# Editing a nanobody against a DinB-like protein

The target was a DinB-like domain-containing protein from the Bacteroidota/Chlorobiota group.

Target sequence: MSNEKTKALIKTYQMARNLSNYYISKMEGIDIHKVYEVNGVQMNSAYWILAHLVWTEHFLIVEGIGGESMGIEWLNDFGFGSAPDKIRNKPPIEEVKQRFEDVHNRSMDILNKLTDEQMKEGNNIEANFGGSKDKFHVLMHAIRHEPMHIGQLSWILKANGVRLT

Starting nanobody, numbered sequentially: QVQLVESGGGLVQAGGSLRLSCAASGSDIFKYSMGWYRQAPGKQREVVATSLSEAFLDYADSVKGRFTISRDNDKNTVDLQMNNLKPEDTADYYCRARFLSATRRGLDYWGQGTQVTVSS

Predicted structure:
């Protein structure tokens, strides 16, 4: 049973996550809860971005590909359509950072056990990404989504005077 | 504890149009995948269109290009615009809210339905 396509996507995802961790490490000393405005439009806070990435990885990979749940109740406020000003339950940033790692470890454990044939099966979240409901397209969405939000974070960091490479 | 109320069904000639609306109360729909389903007499309920978010929409092959789902998270509504209706679109149409939960609560809510009849 081949898993070459799956391994290539996992590697791509891990490369994205390594870059994410670099930017996240630069959040020290900024106001992570500040909601920025651009041309009168409220943008995401650094805090929301990190919590949303935890929710998204859990939703897409743990639930969508793995068919599991880690039972992390506070994630429910950080899904699609959520916003910094509508959060009712804000765990401490240390909890959010811990769950960022915990969910990623579980996600890698799930993905590393799957063959290419298994990844062609339908996802567990009733989601169509890019014209397909297979697990490959769920993982491809995870790969494209995380850097998008990290790009938002990089602007927040720059606005706070953080030197980036 | 979401309550869903459908409206807009009725009798329409083939080739005509109808707009169904689903009003939600009791919770904010942004936390849910919203969908329209239908059931013709003697058949299984089938998916028509779903909205995972405002950006991620999905349609059954039989309705692509004719039906449009839209959600309004501020008004707490989900609509289905049905154009170029055919007799085979005749069915009871149901609104569904599926909670997008990290805890896998499995919360599904259904409306009572609205009937659409398409005459030839």
């Amino acid at each position: 049973m081949s898993n070459e396509k799956t391994k290539a996507l996992i590697k791509t995802y891990q490369m994205a996550r390594n870059l994410s961790n670099y930017y996240i490490s630069k959040m020290e000393g900024i106001d992570i809860h500040k909601v920025y405005e651009v041309n009168g439009v409220q943008m995401n806070s650094a805090y929301w971005i990190l919590a949303h990435l935890v929710w998204t990885e859990h939703f897409l990979i743990v639930e969508g590909i793995g068919g599991e749940s880690m039972g992390i109740e506070w994630l429910n406020d950080f899904g699609f359509g959520s916003a910094p000003d509508k959060i009712r339950n804000k765990p401490p940033i240390e909890e959010v950072k811990q769950r960022f790692e915990d969910v990623h470890n579980r996600s890698m454990d799930i993905l590393n056990k799957l063959t290419d044939e298994q990844m062609k099966e339908g996802n567990n979240i009733e989601a169509n990404f890019g014209g397909s409901k297979d697990k490959f397209h769920v993982l491809m969405h995870a790969i494209r989504h995380e850097p998008m939000h990290i790009g938002q974070l990089s602007w927040i960091l720059k606005a706070n005077g953080v030197r980036l490479t | 504890q979401v309550q869903l109320v459908e409206s807009g069904g009725g009798l329409v000639q083939a080739g005509g149009s109808l707009r169904l609306s689903c009003a939600a109360s009791g919770s904010d729909i942004f936390k849910y995948s919203m969908g329209w389903y239908r059931q013709a007499p003697g058949k299984q309920r089938e998916v028509v269109a779903t909205s995972l978010s405002e950006a991620f929409l999905d349609y059954a092959d039989s309705v692509k290009g004719r039906f449009t789902i839209s959600r309004d998270n501020d008004k707490n509504t989900v609509d289905l615009q049905m154009n170029n209706l055919k007799p085979e679109d005749t069915a009871d149409y149901y609104c569904r809210a599926r909670f997008l939960s990290a805890t896998r609560r499995g919360l599904d809510y259904w409306g009572q339905g609205t009937q659409v009849t398409v005459s030839s």

Every structure and outcome here reflects a computer prediction of the interface rather than a laboratory measurement.

## Round 1: R98T and A102F

The CDR3 replacements R98T and A102F left predicted affinity about the same. T98 gave up arginine's salt bridge to target E126 and hydrogen bond to the I125 backbone, while F102 settled against target E63, G67, E68, N124 and I125. The new packing may have offset those losses. The starting nanobody remained the working design.

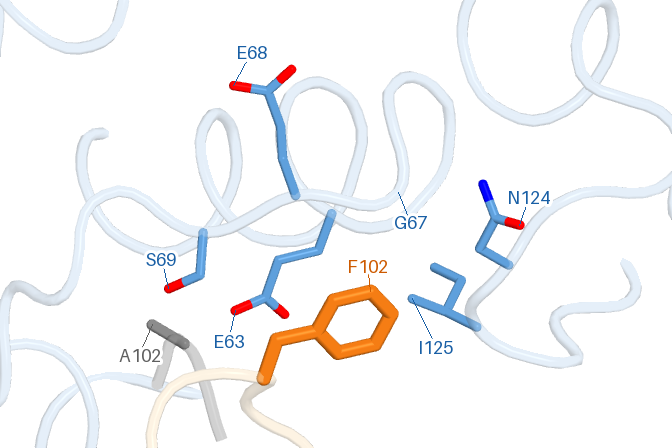
A102F near target E63, G67 and N124, with the old binder laid onto the new pose (old side chain gray, new orange, target residues blue). The close-ups each come from a single predicted structure, whose polar contacts are dashed; only those that persist from model to model count as bonds in the text.

## Round 2: L100V, S101E and R104Y

With L100V, S101E and R104Y in CDR3, predicted affinity decreased sharply. V100 still met target F59, and neither residue at binder position 104 had a stable partner. E101, however, put a negative charge beside target E63, which serine had only grazed, so repulsion was a plausible cause.

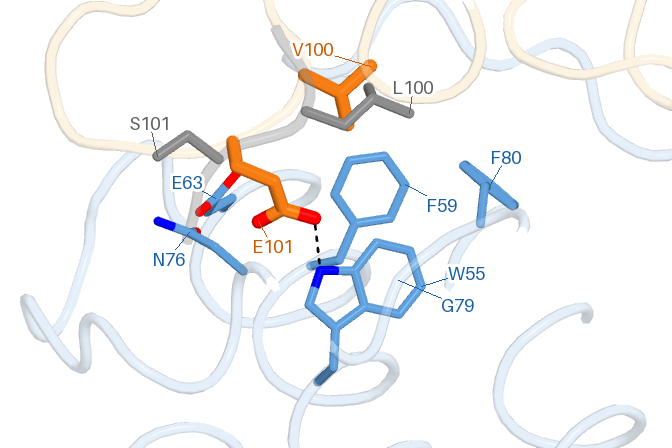
S101E and L100V near target F59, E63 and N76.

## Round 3: L52F and T103A

Pairing L52F in CDR2 with T103A in CDR3 was expected to hurt. The larger F52 kept target F59, F80 and A127 but traded F129 for I125 and E126. A103 lost threonine's packing against target G71 and E73. Either change could have been responsible.

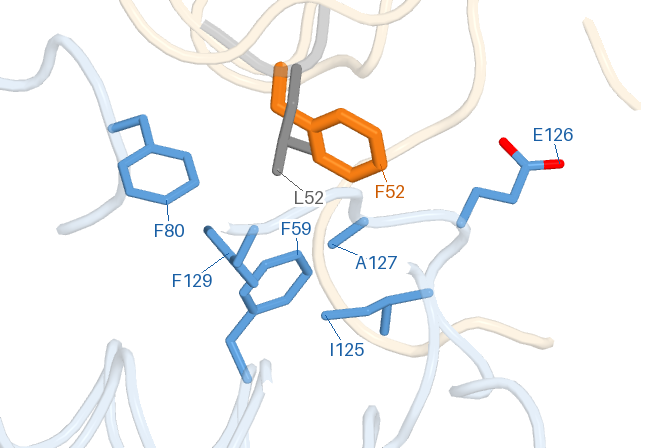
L52F among target F59, F80, A127 and F129.

## Round 4: S33T, L100K and T103S

Predicted affinity increased with S33T in CDR1 and L100K and T103S in CDR3. Unlike serine, T33 rested against target E126. K100 still lay against target F59, presumably through its hydrocarbon stem, while S103 made less contact than threonine had. Binder K31 also no longer sat near the like-charged target R88. No single cause was isolated, and all three replacements entered the working design.

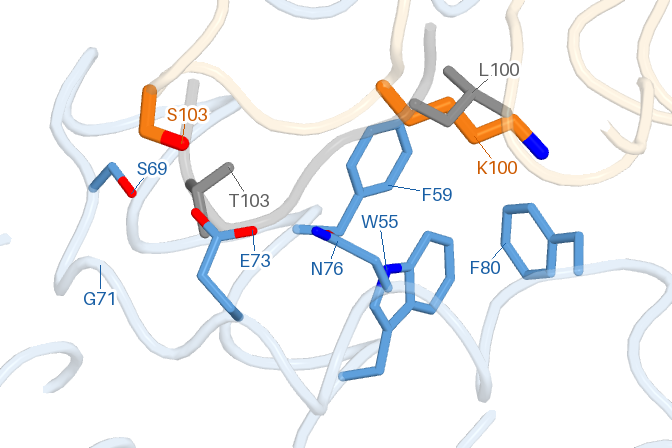
L100K and T103S near target F59, S69 and E73.

## Round 5: F30V, K31H and R98N

Combining F30V and K31H in CDR1 with R98N in CDR3 decreased predicted affinity. The F30 ring had covered target D77, G81 and S82, whereas valine reached only G81. H31 and N98 lost the salt bridges to target D77 and E126, respectively, so packing and charge pairing suffered together.

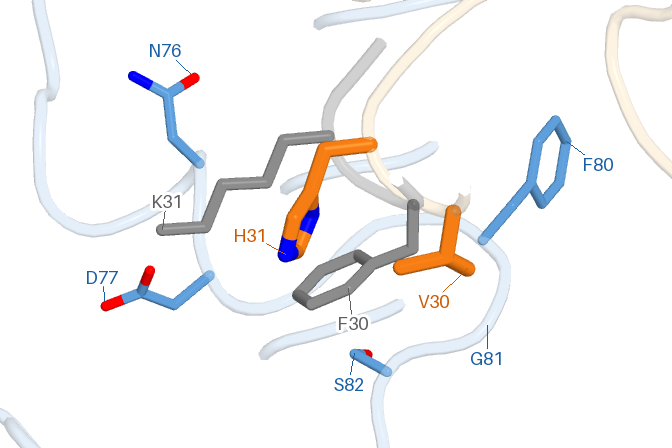
F30V and K31H beside target D77, G81 and S82.

## Round 6: K31Y and A102L

K31Y in CDR1 and A102L in CDR3 were expected to help. Y31 exchanged lysine's salt bridge to target D77 for a hydrogen bond and lay against N76 and D77. L102 kept a backbone hydrogen bond to target E63 and added packing against E63 and G67, while binder S101 gained its own hydrogen bond to E63. Fuller coverage of these patches may explain the gain. Both replacements were carried forward.

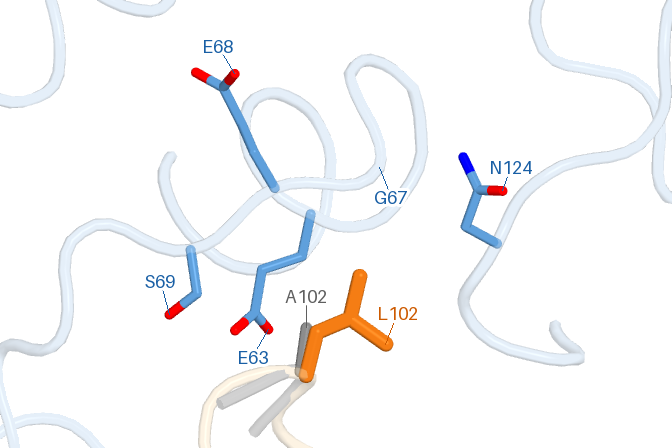
A102L near target E63 and G67.

## Round 7: A55L and K100L

Predicted affinity hardly moved with A55L in CDR2 and K100L in CDR3. Position 55 had no lasting contact either way. L100 pressed against target F59 and F80, which lysine had only brushed, but losses elsewhere, including binder R96's salt bridge to target E126, may have cancelled that gain. Neither replacement was kept.

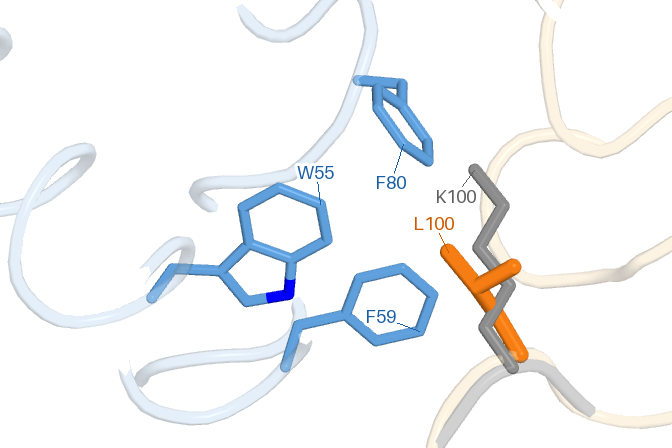
K100L beside target W55, F59 and F80.

## Round 8: Y31N, S53L and F56V

Y31N in CDR1, with S53L and F56V in CDR2, was expected to hurt badly. Y31 had engaged target N76 and D77, S53 had met F80, and F56 had nestled among F80, F129 and H141. The variant could not be placed reliably, leaving its contacts unknown. Losing the aromatic rings or crowding position 53 may have spoiled the fit.

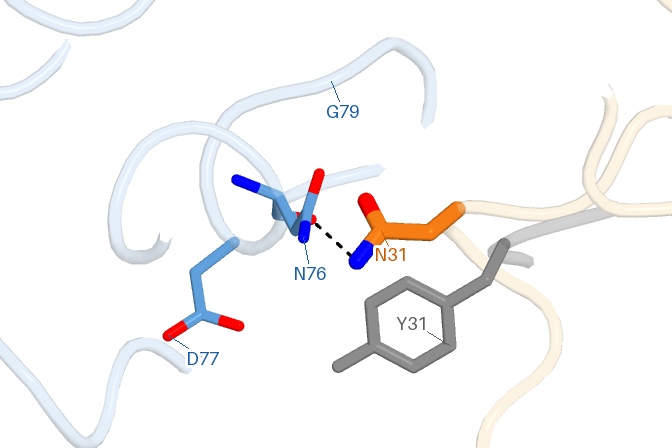
Y31N with target N76, D77 and G79.

## Round 9: D28E and K100L

Trying D28E in CDR1 alongside K100L made little difference to predicted affinity. The longer E28 reached a new salt bridge with target R88, and L100 again met F59 and F80. Against that, binder R96 and S103 lost their links to target E126 and E73. The working design stayed as it was.

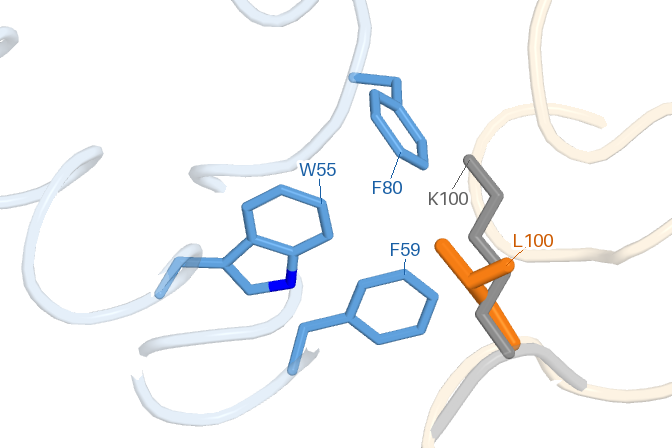
K100L near target F59 and F80.

## Round 10: Y31L, R98L and L102I

Predicted affinity held roughly steady with Y31L in CDR1 and R98L and L102I in CDR3. L31 kept target N76 but lost D77, and L98 lost E126. I102 preserved leucine's contacts and added target E68, while binder K100 gained contacts with target F59 and F80, perhaps compensating. These replacements were not adopted.

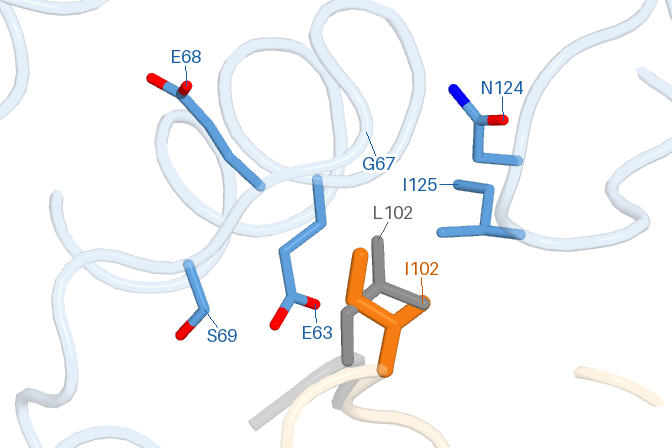
L102I near target E63, G67 and E68.

## Round 11: R96T, S101N and R104D

A large decrease in predicted affinity followed R96T, S101N and R104D in CDR3. N101 still hydrogen-bonded to target E63, but the arginines' salt bridges to target E126 and E73 vanished. Making the loop more negative probably suited this acidic surface poorly.

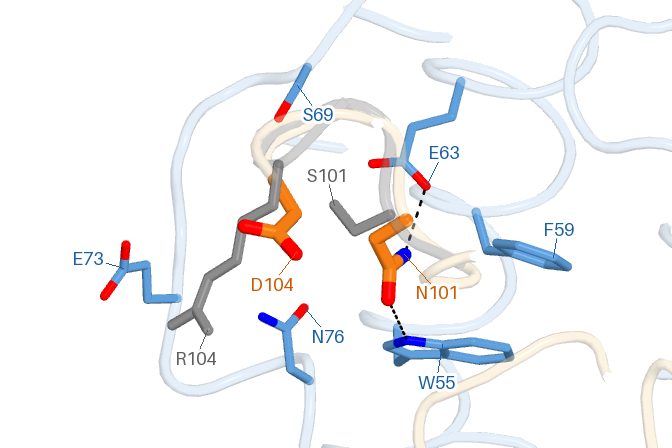
S101N and R104D near target E63 and E73.

## Round 12: F30H, T33L, L57I and L102S

Spread across all three CDRs, F30H, T33L, L57I and L102S were expected to hurt considerably. Of phenylalanine's broad footprint, H30 retained only target S82. S102 kept the backbone hydrogen bond to target E63 but lost leucine's packing. L33 gained contact with target E126, and position 57 contributed little before or after. Lost packing seemed the likeliest cause.

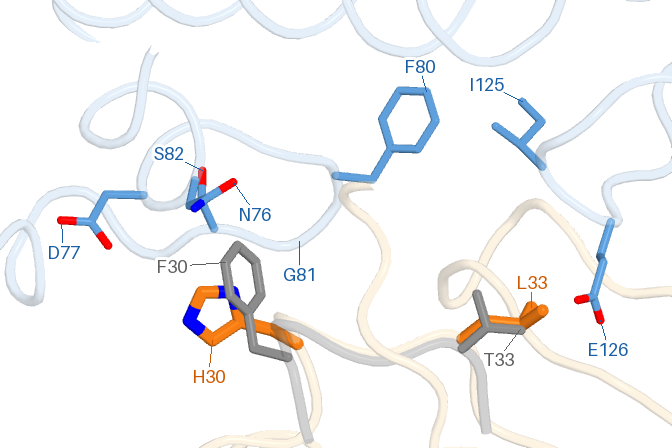
F30H and T33L near target D77, S82 and E126.

## Round 13: D58S, F99S, K100Y and R105Y

Predicted affinity decreased steeply with D58S in CDR2 and F99S, K100Y and R105Y in CDR3. D58 had formed a salt bridge with target K133 and a hydrogen bond with N128. F99 had leaned on target N76, and R105 had bonded to the G67 backbone. The variant's placement was too uncertain to show which change mattered.

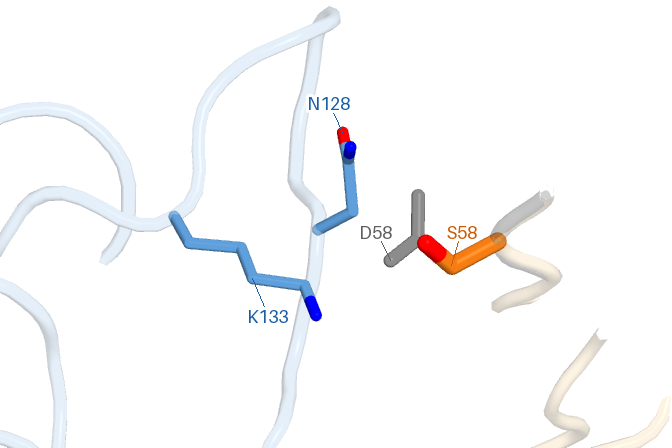
D58S near target N128 and K133, with the variant laid onto the earlier design's pose.

## Round 14: D28E, A55L, K100L and D108K

Together, D28E, A55L, K100L and the CDR3 replacement D108K increased predicted affinity. L100 firmed up contact with target F59, E28 only skimmed R88, and L55 and K108 had no stable partners. Elsewhere, binder T33 regained packing against target E126, and R98 hydrogen-bonded to the target's N124 backbone. D108K, the only previously untried replacement, may have improved the overall charge match, but it was never tested alone. All four joined the working design.

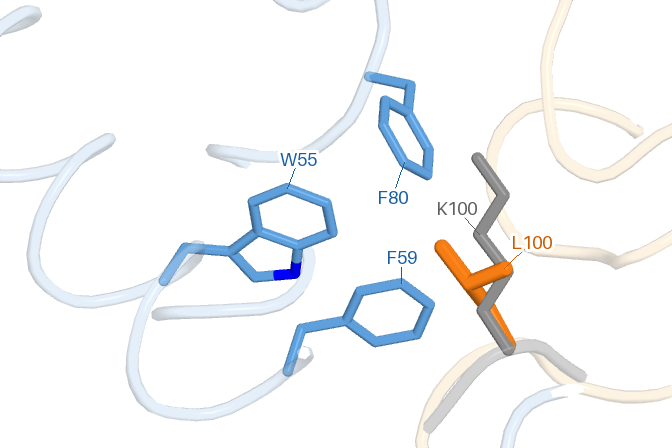
K100L with target W55, F59 and F80.

## Round 15: T50N and S101A

T50N in CDR2 and S101A in CDR3 were expected to hurt substantially. Position 50 only grazed target E126 before and after. Alanine lacked the hydroxyl for S101's hydrogen bond to target E63, and binder T33 and R98 lost their recent gains. The missing hydroxyl was a plausible cause, though T50N could not be excluded.

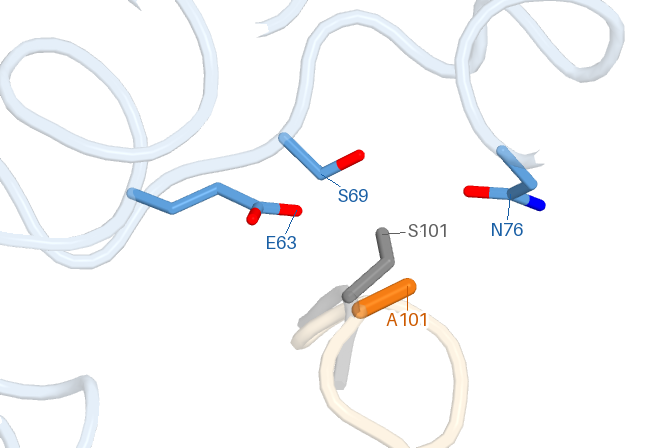
S101A near target E63, S69 and N76.

## The final design

The best design came from round 14, with predicted affinity far above the start and a confidently modelled interface. It carried D28E, K31Y, S33T, A55L, A102L, T103S and D108K.

Final sequence: QVQLVESGGGLVQAGGSLRLSCAASGSEIFYYTMGWYRQAPGKQREVVATSLSELFLDYADSVKGRFTISRDNDKNTVDLQMNNLKPEDTADYYCRARFLSLSRRGLKYWGQGTQVTVSS

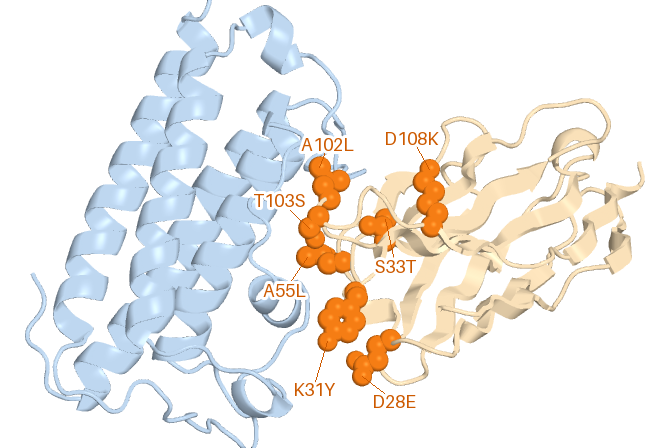
The final complex, with the target pale blue, the binder pale orange and side chains that differ from the start as orange spheres.

## What this target wants from a binder

The predictions favored aromatic and nonpolar packing: binder F30 against target D77, G81 and S82, Y31 against N76 and D77, and L52 and F56 on the target's F59, F80 and F129 patch. Binder position 102 suited a sizeable nonpolar side chain beside target E63 and G67, while position 100 accepted leucine or lysine.

They also favored complementary polar groups: binder R96 and R98 facing target E126, R104 facing E73, D58 facing K133, and a small serine at 101 hydrogen-bonding to E63. R98 appeared replaceable when other contacts grew.

Because replacements always came in groups, these preferences remain inferences. The predictions argued against adding acidic residues to CDR3, shrinking the binder's F30 or F56, and replacing its S101.